The target is a DUF4314 domain-containing protein from Bacillota.

Target sequence: MKLPSKEKLEYLRSFYARGRIVVLGEMKDAQAPPPGTYGEIQGVDDAGNILVRWDNGSCLSLILDVDTFFIVKHRPEDIGK

Starting antibody Fv, numbered sequentially along each chain: VH: QVQLQESGPGLVKPSETLSLTCTVSGFSISDYWWHWVRQAPGKGLEWLGVILYTGILYYNTPFTSRLTISVDTSKNQFSLKLSSVTAADTAVYYCARMSGGALEHWGQGTLVTVSS VL: EIVLTQSPDFQSVTPKEKVTITCRASQSVVSALHWYQQKPDQSPKLLIKHASTLESGIPSRFSGSGSGTDFTLTINSLEAEDAATYYCQQGPTVEFTFGQGTKLEIK

Predicted starting complex, target first:
């Protein structure tokens, strides 16, 4: 079984907090958003996957250590505000 | 087989602009994130910035006023310009491709010396 | 900015021995910690990604462990060709950083 411990989940949920902005690097899924798509973290599920609301309308989760993504401070349109 | 090759002048005068191009072969630049990293002689690796083929980019904060990274998808190349250089900018400059969250492919590096 | 501090800066090592290199992050990087080997006059080479995943083509004597702030690279039975400088790198947050490096030399 590959489910994370309660301690690991609490840590992941603290680090990948709701509201943080990510940009997609790479996701190997036929339904994946294009690289460079921004999204907002919604939380972390019980399997340790990162729930994201992508700006293109996708709801695919990020799989930690498999999918490539980066936490960023802002979307590009928010820079200079 | 993915290959990256840095090219550009090896000698740049102080206060001028350092300009390098990374030529990518064996793979399309349109699929990945592309990095510049440098290493001053006898020193460690220093990340400079990253660009996506669409033009999305991030710079290492100390370099934001001097650094321009750009991409030319038609030539399968990406480039670096660093303005107002000093001796502290003397380094080997590497281009690299990110895959799986890490820098899996590196160019061979090119030494740029800043000297009068 | 996330600062990565490696230990030791330098180590003189004997073939066949176990070698351990550490990397400590100033803030948690979860598991987004990668290890590189750089031999003299060569480009860096990726060894381990995501703290513990061995890159294809890298000998199994290399391994990585850790999460959060404390990470370890282990060379289980050192070979002469492993004389190099080793770097850790973090990447969950943009403005990626490298550790200062650990140089291994053969006695």
């Amino acid at each position: 079984m590959k489910l994370p411990s309660k301690e690991k989940l609490e840590y992941l949920r603290s680090f990948y907090a709701r509201g943080r902005i990510v940009v997609l690097g790479e996701m190997k899924d036929a339904q994946a958003p294009p690289p460079g798509t921004y999204g907002e973290i919604q939380g972390v599920d019980d399997a340790g996957n990162i729930l994201v609301r992508w700006d293109n309308g996708s709801c695919l989760s990020l799989i930690l250590d498999v999918d490539t993504f980066f936490i960023v401070k802002h979307r590009p349109e928010d820079i200079g505000k | 087989q993915v290959q990256l090759q840095e090219s550009g002048p090896g000698l740049v005068k102080p206060s001028e602009t350092l300009s390098l191009t990374c030529t990518v072969s064996g793979f399309s630049i349109s699929d990945y994130w592309w990095h510049w990293v440098r290493q001053a002689p006898g020193k460690g690796l220093e990340w400079l910035g990253v660009i996506l083929y669409t033009g999305i980019l991030y710079y290492n904060t100390p370099f934001t006023s001097r650094l321009t990274i750009s991409v030319d998808t038609s030539k399968n190349q990406f480039s670096l310009k660093l303005s107002s250089v000093t001796a502290a900018d003397t380094a080997v400059y590497y281009c690299a491709r990110m895959s799986g969250g890490a820098l899996e492919h590196w160019g061979q590096g090119t030494l740029v010396t800043v000297s009068s | 900015e996330i600062v990565l501090t490696q230990s030791p800066d330098f180590q003189s090592v004997t073939p066949k021995e176990k070698v351990t290199i550490t990397c400590r992050a100033s803030q948690s990087v979860v598991s987004a910690l990668h290890w590189y080997q750089q031999k003299p006059d060569q480009s860096p080479k990726l060894l381990i990604k995501h703290a513990s995943t061995l890159e294809s083509g890298i000998p199994s004597r290399f391994s990585g462990s850790g999460s959060g702030t404390d990470f370890t690279l282990t060379i289980n039975s050192l070979e002469a060709e492993d004389a190099a400088t080793y770097y850790c790198q973090q990447g969950p947050t943009v403005e990626f950083t490298f550790g200062q490096g650990t140089k291994l030399e053969i006695k």

All structures, and all judgements of whether a mutation strengthens, weakens or preserves binding, are computed rather than measured.

## Light Ser28Lys

The light Ser28Lys mutant is predicted to bind about as well as the starting antibody, which remains the working design. In CDR-L1, the serine hydrogen-bonds to target Tyr11 and rests against it. Lysine gives up the bond but lies against both Tyr11 and Phe15, so the added packing may offset the lost polar contact.

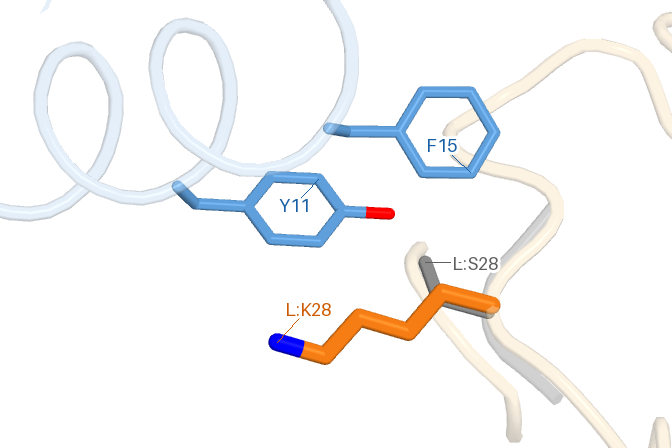
Light Ser28Lys beside target Tyr11 and Phe15, with the old side chain gray, the new one orange and target residues blue. In every panel, a dashed line is a polar contact in that particular model; the text follows the consensus of the predictions, so the two can differ.

## Heavy Trp33Phe

Introducing heavy Trp33Phe brings a decline in predicted binding. This CDR-H1 tryptophan covers target Val23, Gly25 and Gly36 and hydrogen-bonds to the Gly25 backbone. The mutant cannot be placed reliably on the target, but phenylalanine is smaller and lacks the indole NH, so it probably sacrifices both surface and hydrogen bonding. Tryptophan stays.

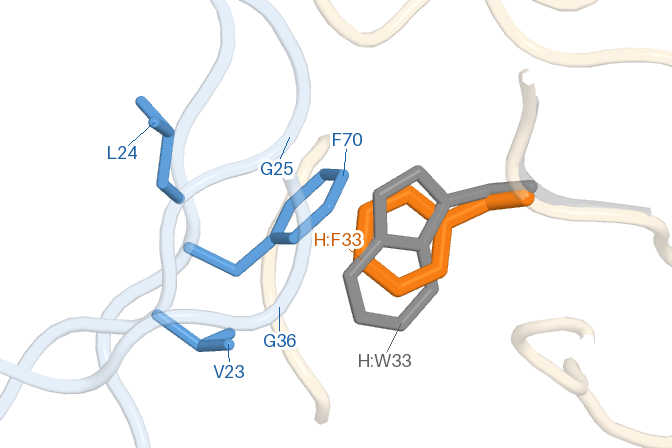
Heavy Trp33Phe, laid onto the earlier design's pose, near target Val23, Gly25 and Gly36.

## Light Ser31Leu

There is reason to expect that light Ser31Leu makes binding weaker, and it is not adopted. The CDR-L1 serine forms a hydrogen bond with target Asp65. The mutant's binding geometry is uncertain, although a hydrocarbon side chain would plausibly leave that carboxylate without its hydroxyl partner.

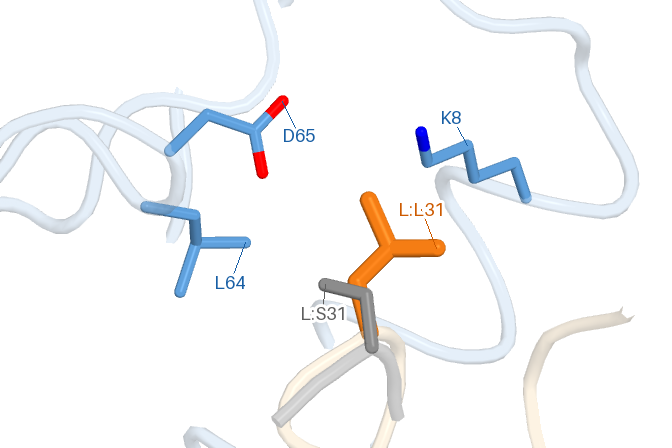
Light Ser31Leu with target Lys8, Leu64 and Asp65.

## Light Val30Ile + Ser31Asp

Predicted binding for light Val30Ile + Ser31Asp is lower than for the working design, so neither mutation is kept. Light Val30 sits among the aromatic target residues Tyr11, Phe15 and Tyr16, while light Ser31 bonds to target Asp65. No dependable complex emerges for the mutant. Aspartate could repel Asp65 and isoleucine could crowd the rings, but their effects cannot be separated here.

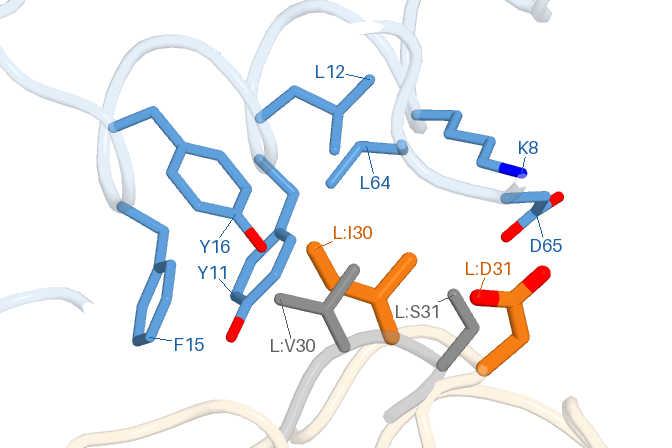
Light Val30Ile + Ser31Asp near target Tyr11, Phe15, Tyr16 and Asp65.

## Heavy Leu52Lys

With heavy Leu52Lys in place, the antibody is predicted to bind far worse, and leucine is retained. This CDR-H2 residue packs against target Pro35. The lysine mutant has no well-defined placement, but burying a charge against a nonpolar proline ring would probably carry a substantial desolvation cost.

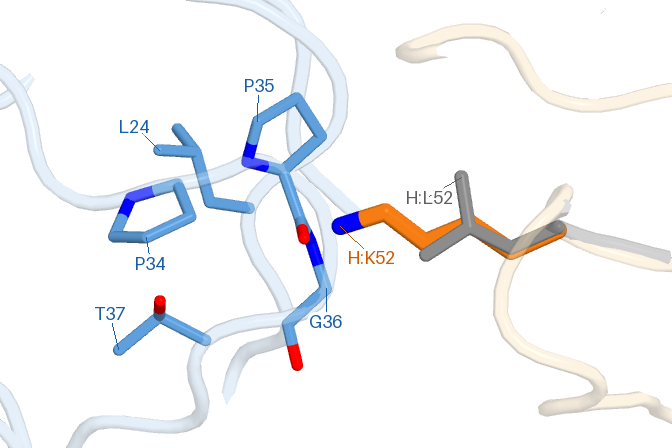
Heavy Leu52Lys, superimposed on the earlier design's pose, near target Pro34, Pro35 and Gly36.

## Light Thr93Val

The light Thr93Val mutant is modelled as binding about as well as the working design, which is unchanged. In CDR-L3, threonine only grazes target Ile71, whereas the similarly shaped valine packs against it. Exchanging a hydroxyl for a methyl suits this nonpolar neighbour, but apparently adds too little to matter.

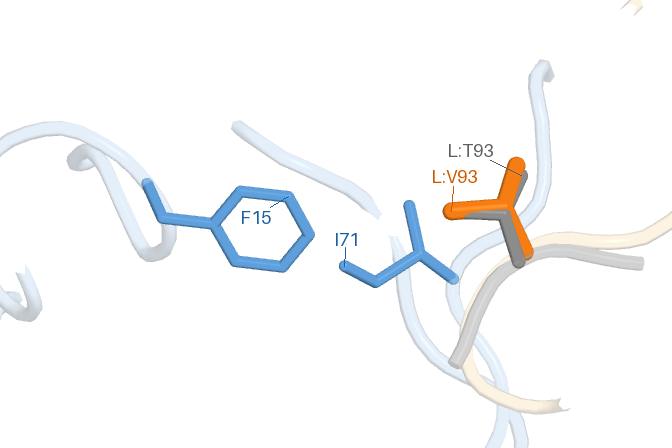
Light Thr93Val with target Phe15 and Ile71.

## Light Val29Leu

Introducing light Val29Leu produces no appreciable shift in computed binding, and valine stays. This CDR-L1 residue has no persistent contact with the target, and the longer leucine merely brushes target Tyr11. The position seems to contribute little directly to the interface.

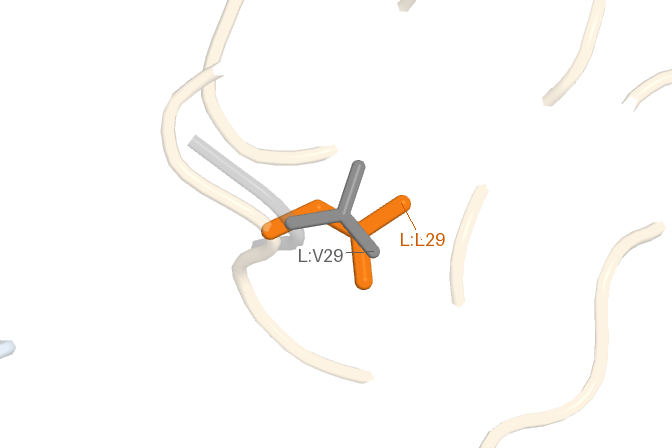
Light Val29Leu, with no target residue close enough to be drawn.

## Heavy Trp33Leu

Heavy Trp33Leu is expected to make binding far weaker and is set aside. Leucine offers neither a broad ring to lay over target Val23, Gly25 and Gly36 nor a side-chain donor for the Gly25 backbone. Its own contacts cannot be assigned with confidence, but a steeper decline than with phenylalanine suggests that a flat aromatic surface matters here.

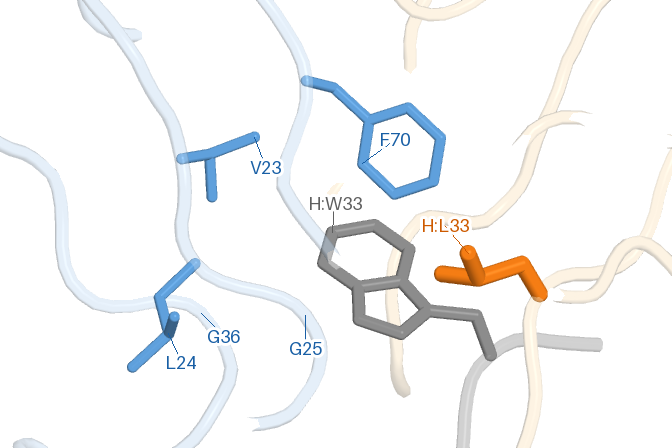
Heavy Trp33Leu near target Val23, Gly25 and Gly36.

## Heavy Met98Asp

Computed binding strength for heavy Met98Asp is far lower than for the working design, so the mutation is dropped. The CDR-H3 methionine packs against target Phe70, as do light Val94 and Phe96. The modelling does not settle on an arrangement for the mutant, but a short, charged side chain is presumably ill suited to this hydrophobic cluster.

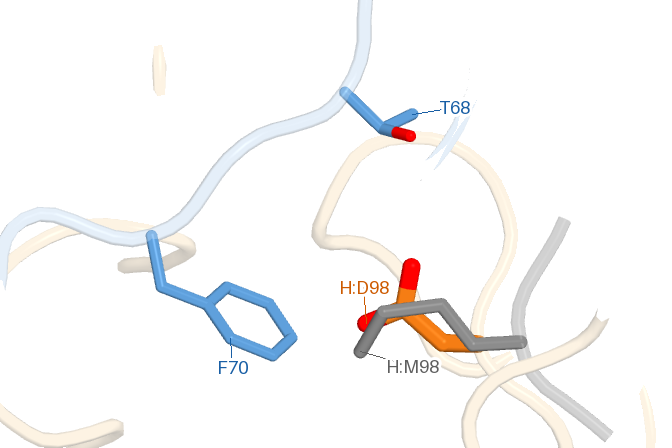
Heavy Met98Asp with target Thr68 and Phe70.

## Heavy Asp31Gly

With heavy Asp31Gly in place, the antibody is predicted to bind better, and this mutant becomes the working design. The CDR-H1 aspartate makes no lasting target contact, and glycine only skims target Pro35. So slight a contact does not explain the gain, which might instead reflect the removal of a charge or greater backbone freedom.

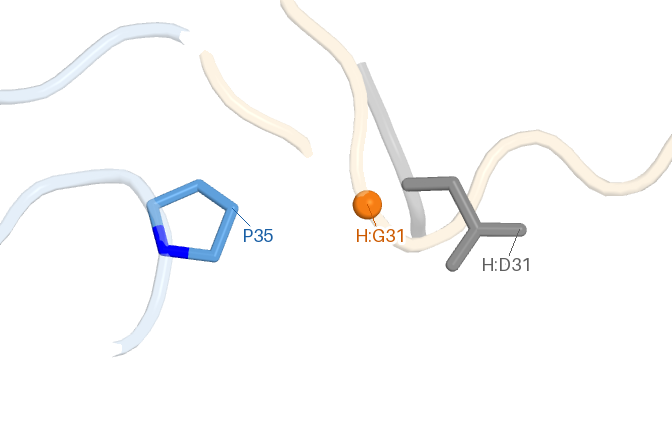
Heavy Asp31Gly beside target Pro35.

## Heavy Met98Leu

The heavy Met98Leu mutant is predicted to bind far better and is carried forward, together with heavy Gly31. Leucine packs against target Phe70 just as methionine does, while new packing appears in CDR-L3, between light Pro92 and target Phe15 and between light Thr93 and target Ile71. The branched, less flexible leucine may fit Phe70 in a way that seats the neighbouring light chain more closely.

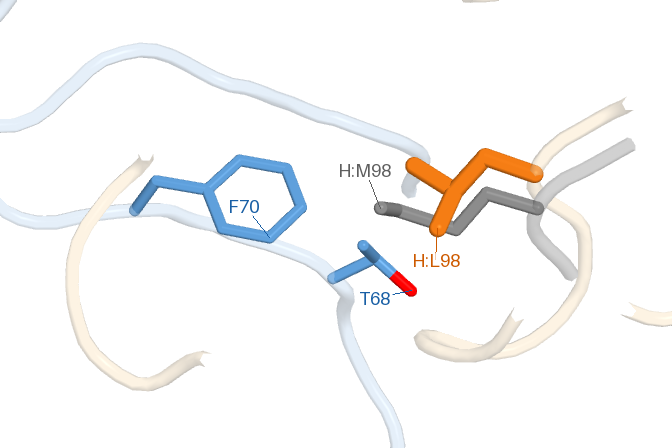
Heavy Met98Leu with target Thr68 and Phe70.

## Heavy Trp33Tyr

Introducing heavy Trp33Tyr leads to a decline in modelled binding, and tryptophan is again retained. In the working design, it now lies against target Val23 and Gly25 and hydrogen-bonds to the backbones of Leu24 and Gly25. Tyrosine keeps the Leu24 bond and packs against target Leu24, Gly25 and Phe70, but loses the Val23 contact and the Gly25 bond. Even an aromatic donor thus seems unable to reproduce the fit of the indole.

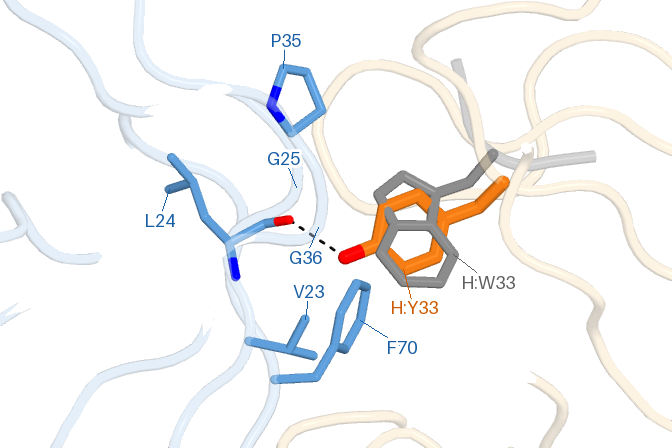
Heavy Trp33Tyr near target Val23, Leu24, Gly25 and Phe70.

## Light Ser31Ile

There is reason to expect that light Ser31Ile weakens binding, so serine remains. Isoleucine packs against target Leu64 and Asp65 but cannot make the serine's hydrogen bond to Asp65. Taken with the leucine mutant, this suggests that nonpolar bulk is a poor exchange for a small polar partner to the carboxylate.

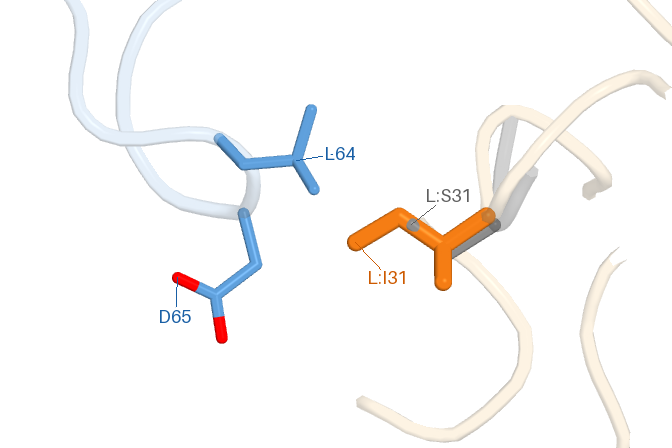
Light Ser31Ile with target Leu64 and Asp65.

## Heavy Leu98Ile + light Phe96His

Predicted binding for heavy Leu98Ile + light Phe96His is far below that of the working design, and the pair is discarded. Both positions still touch target Phe70. Heavy Trp33 also gains contact with that ring, and light His50 gains a hydrogen bond to target Asp65. However, the working design's backbone hydrogen bond from heavy Gly100 to target Glu26 disappears, along with the packing of light Thr93 against target Ile71. Isoleucine's branching near the backbone, histidine's polarity, or both may disturb the fit around Phe70.

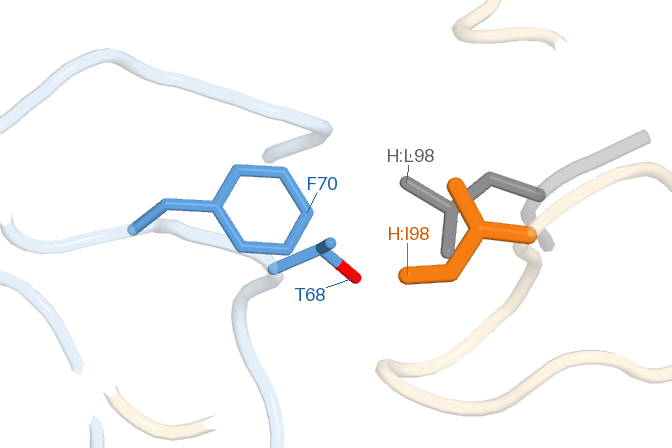
Heavy Leu98Ile with target Thr68 and Phe70.

## Heavy Gly101Asn

With heavy Gly101Asn in place, the antibody is computed to bind far worse, and glycine is kept. The backbone of this CDR-H3 glycine hydrogen-bonds to target Thr68. Asparagine instead packs against target Thr68 and Phe70 and bonds to the Phe69 backbone. Meanwhile, heavy Trp33 loses its bond to target Leu24, heavy Gly100 its bond to target Glu26, and light Thr93 its packing against target Ile71. Making room for the side chain probably displaces the surrounding interface.

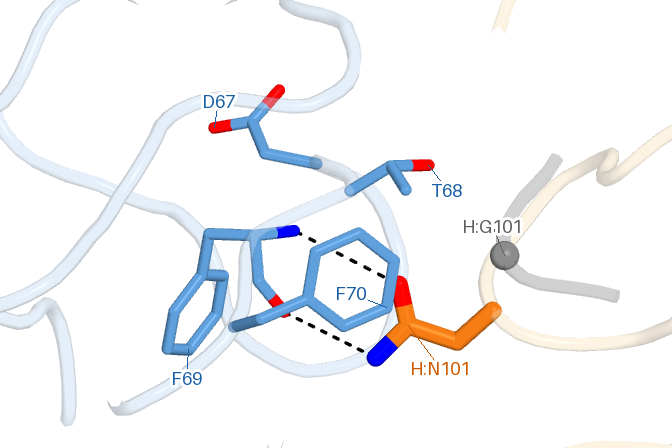
Heavy Gly101Asn near target Thr68, Phe69 and Phe70.

## Light Val94Ile

The light Val94Ile mutant is predicted to bind about as well as the working design and is not taken up. At this CDR-L3 position, both residues pack against target Phe70 and Val72 and form a main-chain hydrogen bond with target Ile71. The extra carbon appears to be tolerated without finding a new partner.

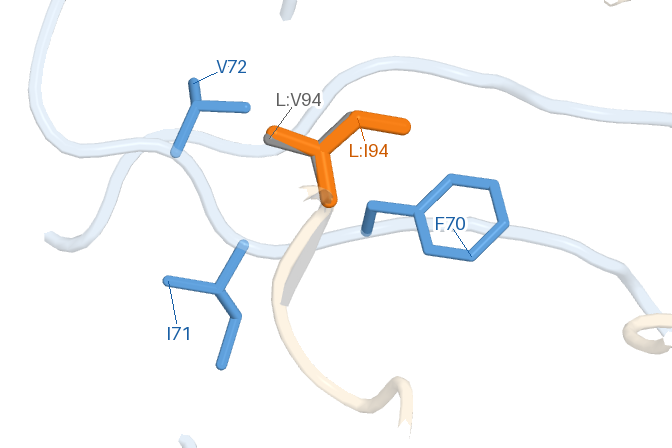
Light Val94Ile with target Phe70, Ile71 and Val72.

## Light Pro92Val + Val94Ala

Introducing light Pro92Val + Val94Ala yields an improvement in predicted binding, and both mutations enter the working design. Light Val92 preserves the proline's packing against target Phe15 and its main-chain bond with target Ile71. Light Ala94 still touches target Phe70 but gives up the Val72 contact and its own bond with Ile71. Elsewhere, heavy Trp33 gains packing against target Gly36, while light Ser28 and Thr93 lose theirs against target Tyr11 and Ile71, respectively. These contacts do not readily explain the improvement. Replacing proline may let CDR-L3 relax, but neither mutation can be credited alone.

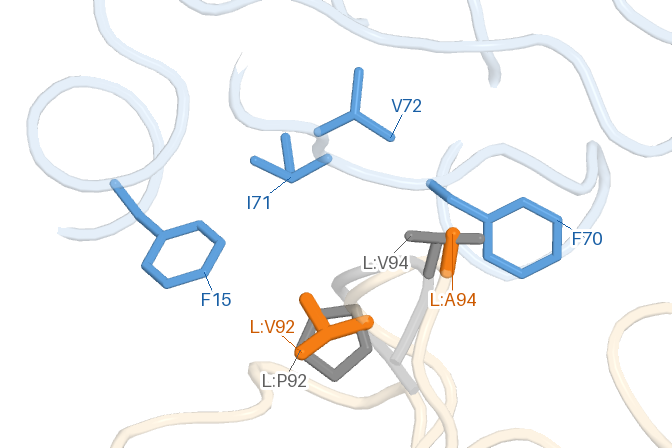
Light Pro92Val + Val94Ala with target Phe15, Phe70, Ile71 and Val72.

## The resulting design and the target's preferences

The best design overall carries heavy Asp31Gly + Met98Leu and light Pro92Val + Val94Ala, and is predicted to bind far better than the starting antibody, with a confidently modelled interface.

Final sequence: VH: QVQLQESGPGLVKPSETLSLTCTVSGFSISGYWWHWVRQAPGKGLEWLGVILYTGILYYNTPFTSRLTISVDTSKNQFSLKLSSVTAADTAVYYCARLSGGALEHWGQGTLVTVSS VL: EIVLTQSPDFQSVTPKEKVTITCRASQSVVSALHWYQQKPDQSPKLLIKHASTLESGIPSRFSGSGSGTDFTLTINSLEAEDAATYYCQQGVTAEFTFGQGTKLEIK

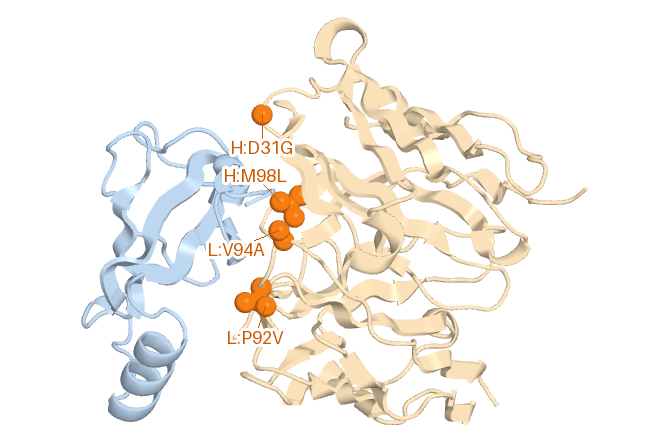
The whole final complex, with the target pale blue, the antibody pale orange and side chains that differ from the start as orange spheres.

The predictions favor a hydrophobic surround for target Phe70, supplied by heavy Leu98 with light Ala94 and Phe96. At heavy position 98, leucine does much better than methionine, and aspartate much worse. They also favor tryptophan at heavy 33, spanning target Val23, Gly25 and Gly36 and bonding to the backbone, a nonpolar leucine at heavy 52 against target Pro35, and glycine at heavy 101, where the CDR-H3 backbone meets target Thr68.

On the light chain, the favored arrangement places Val30 among target Tyr11, Phe15 and Tyr16, the small hydroxyl of Ser31 beside target Asp65, and the backbone of Val92 against that of target Ile71. Light positions 28, 29, 93 and 94 tolerate the single mutations tried, without benefit. The predictions argue against charges at the hydrophobic contacts of heavy 52 and 98, smaller replacements for heavy Trp33, nonpolar bulk at light 31, and added bulk at heavy 101, where new local contacts come with losses across the interface.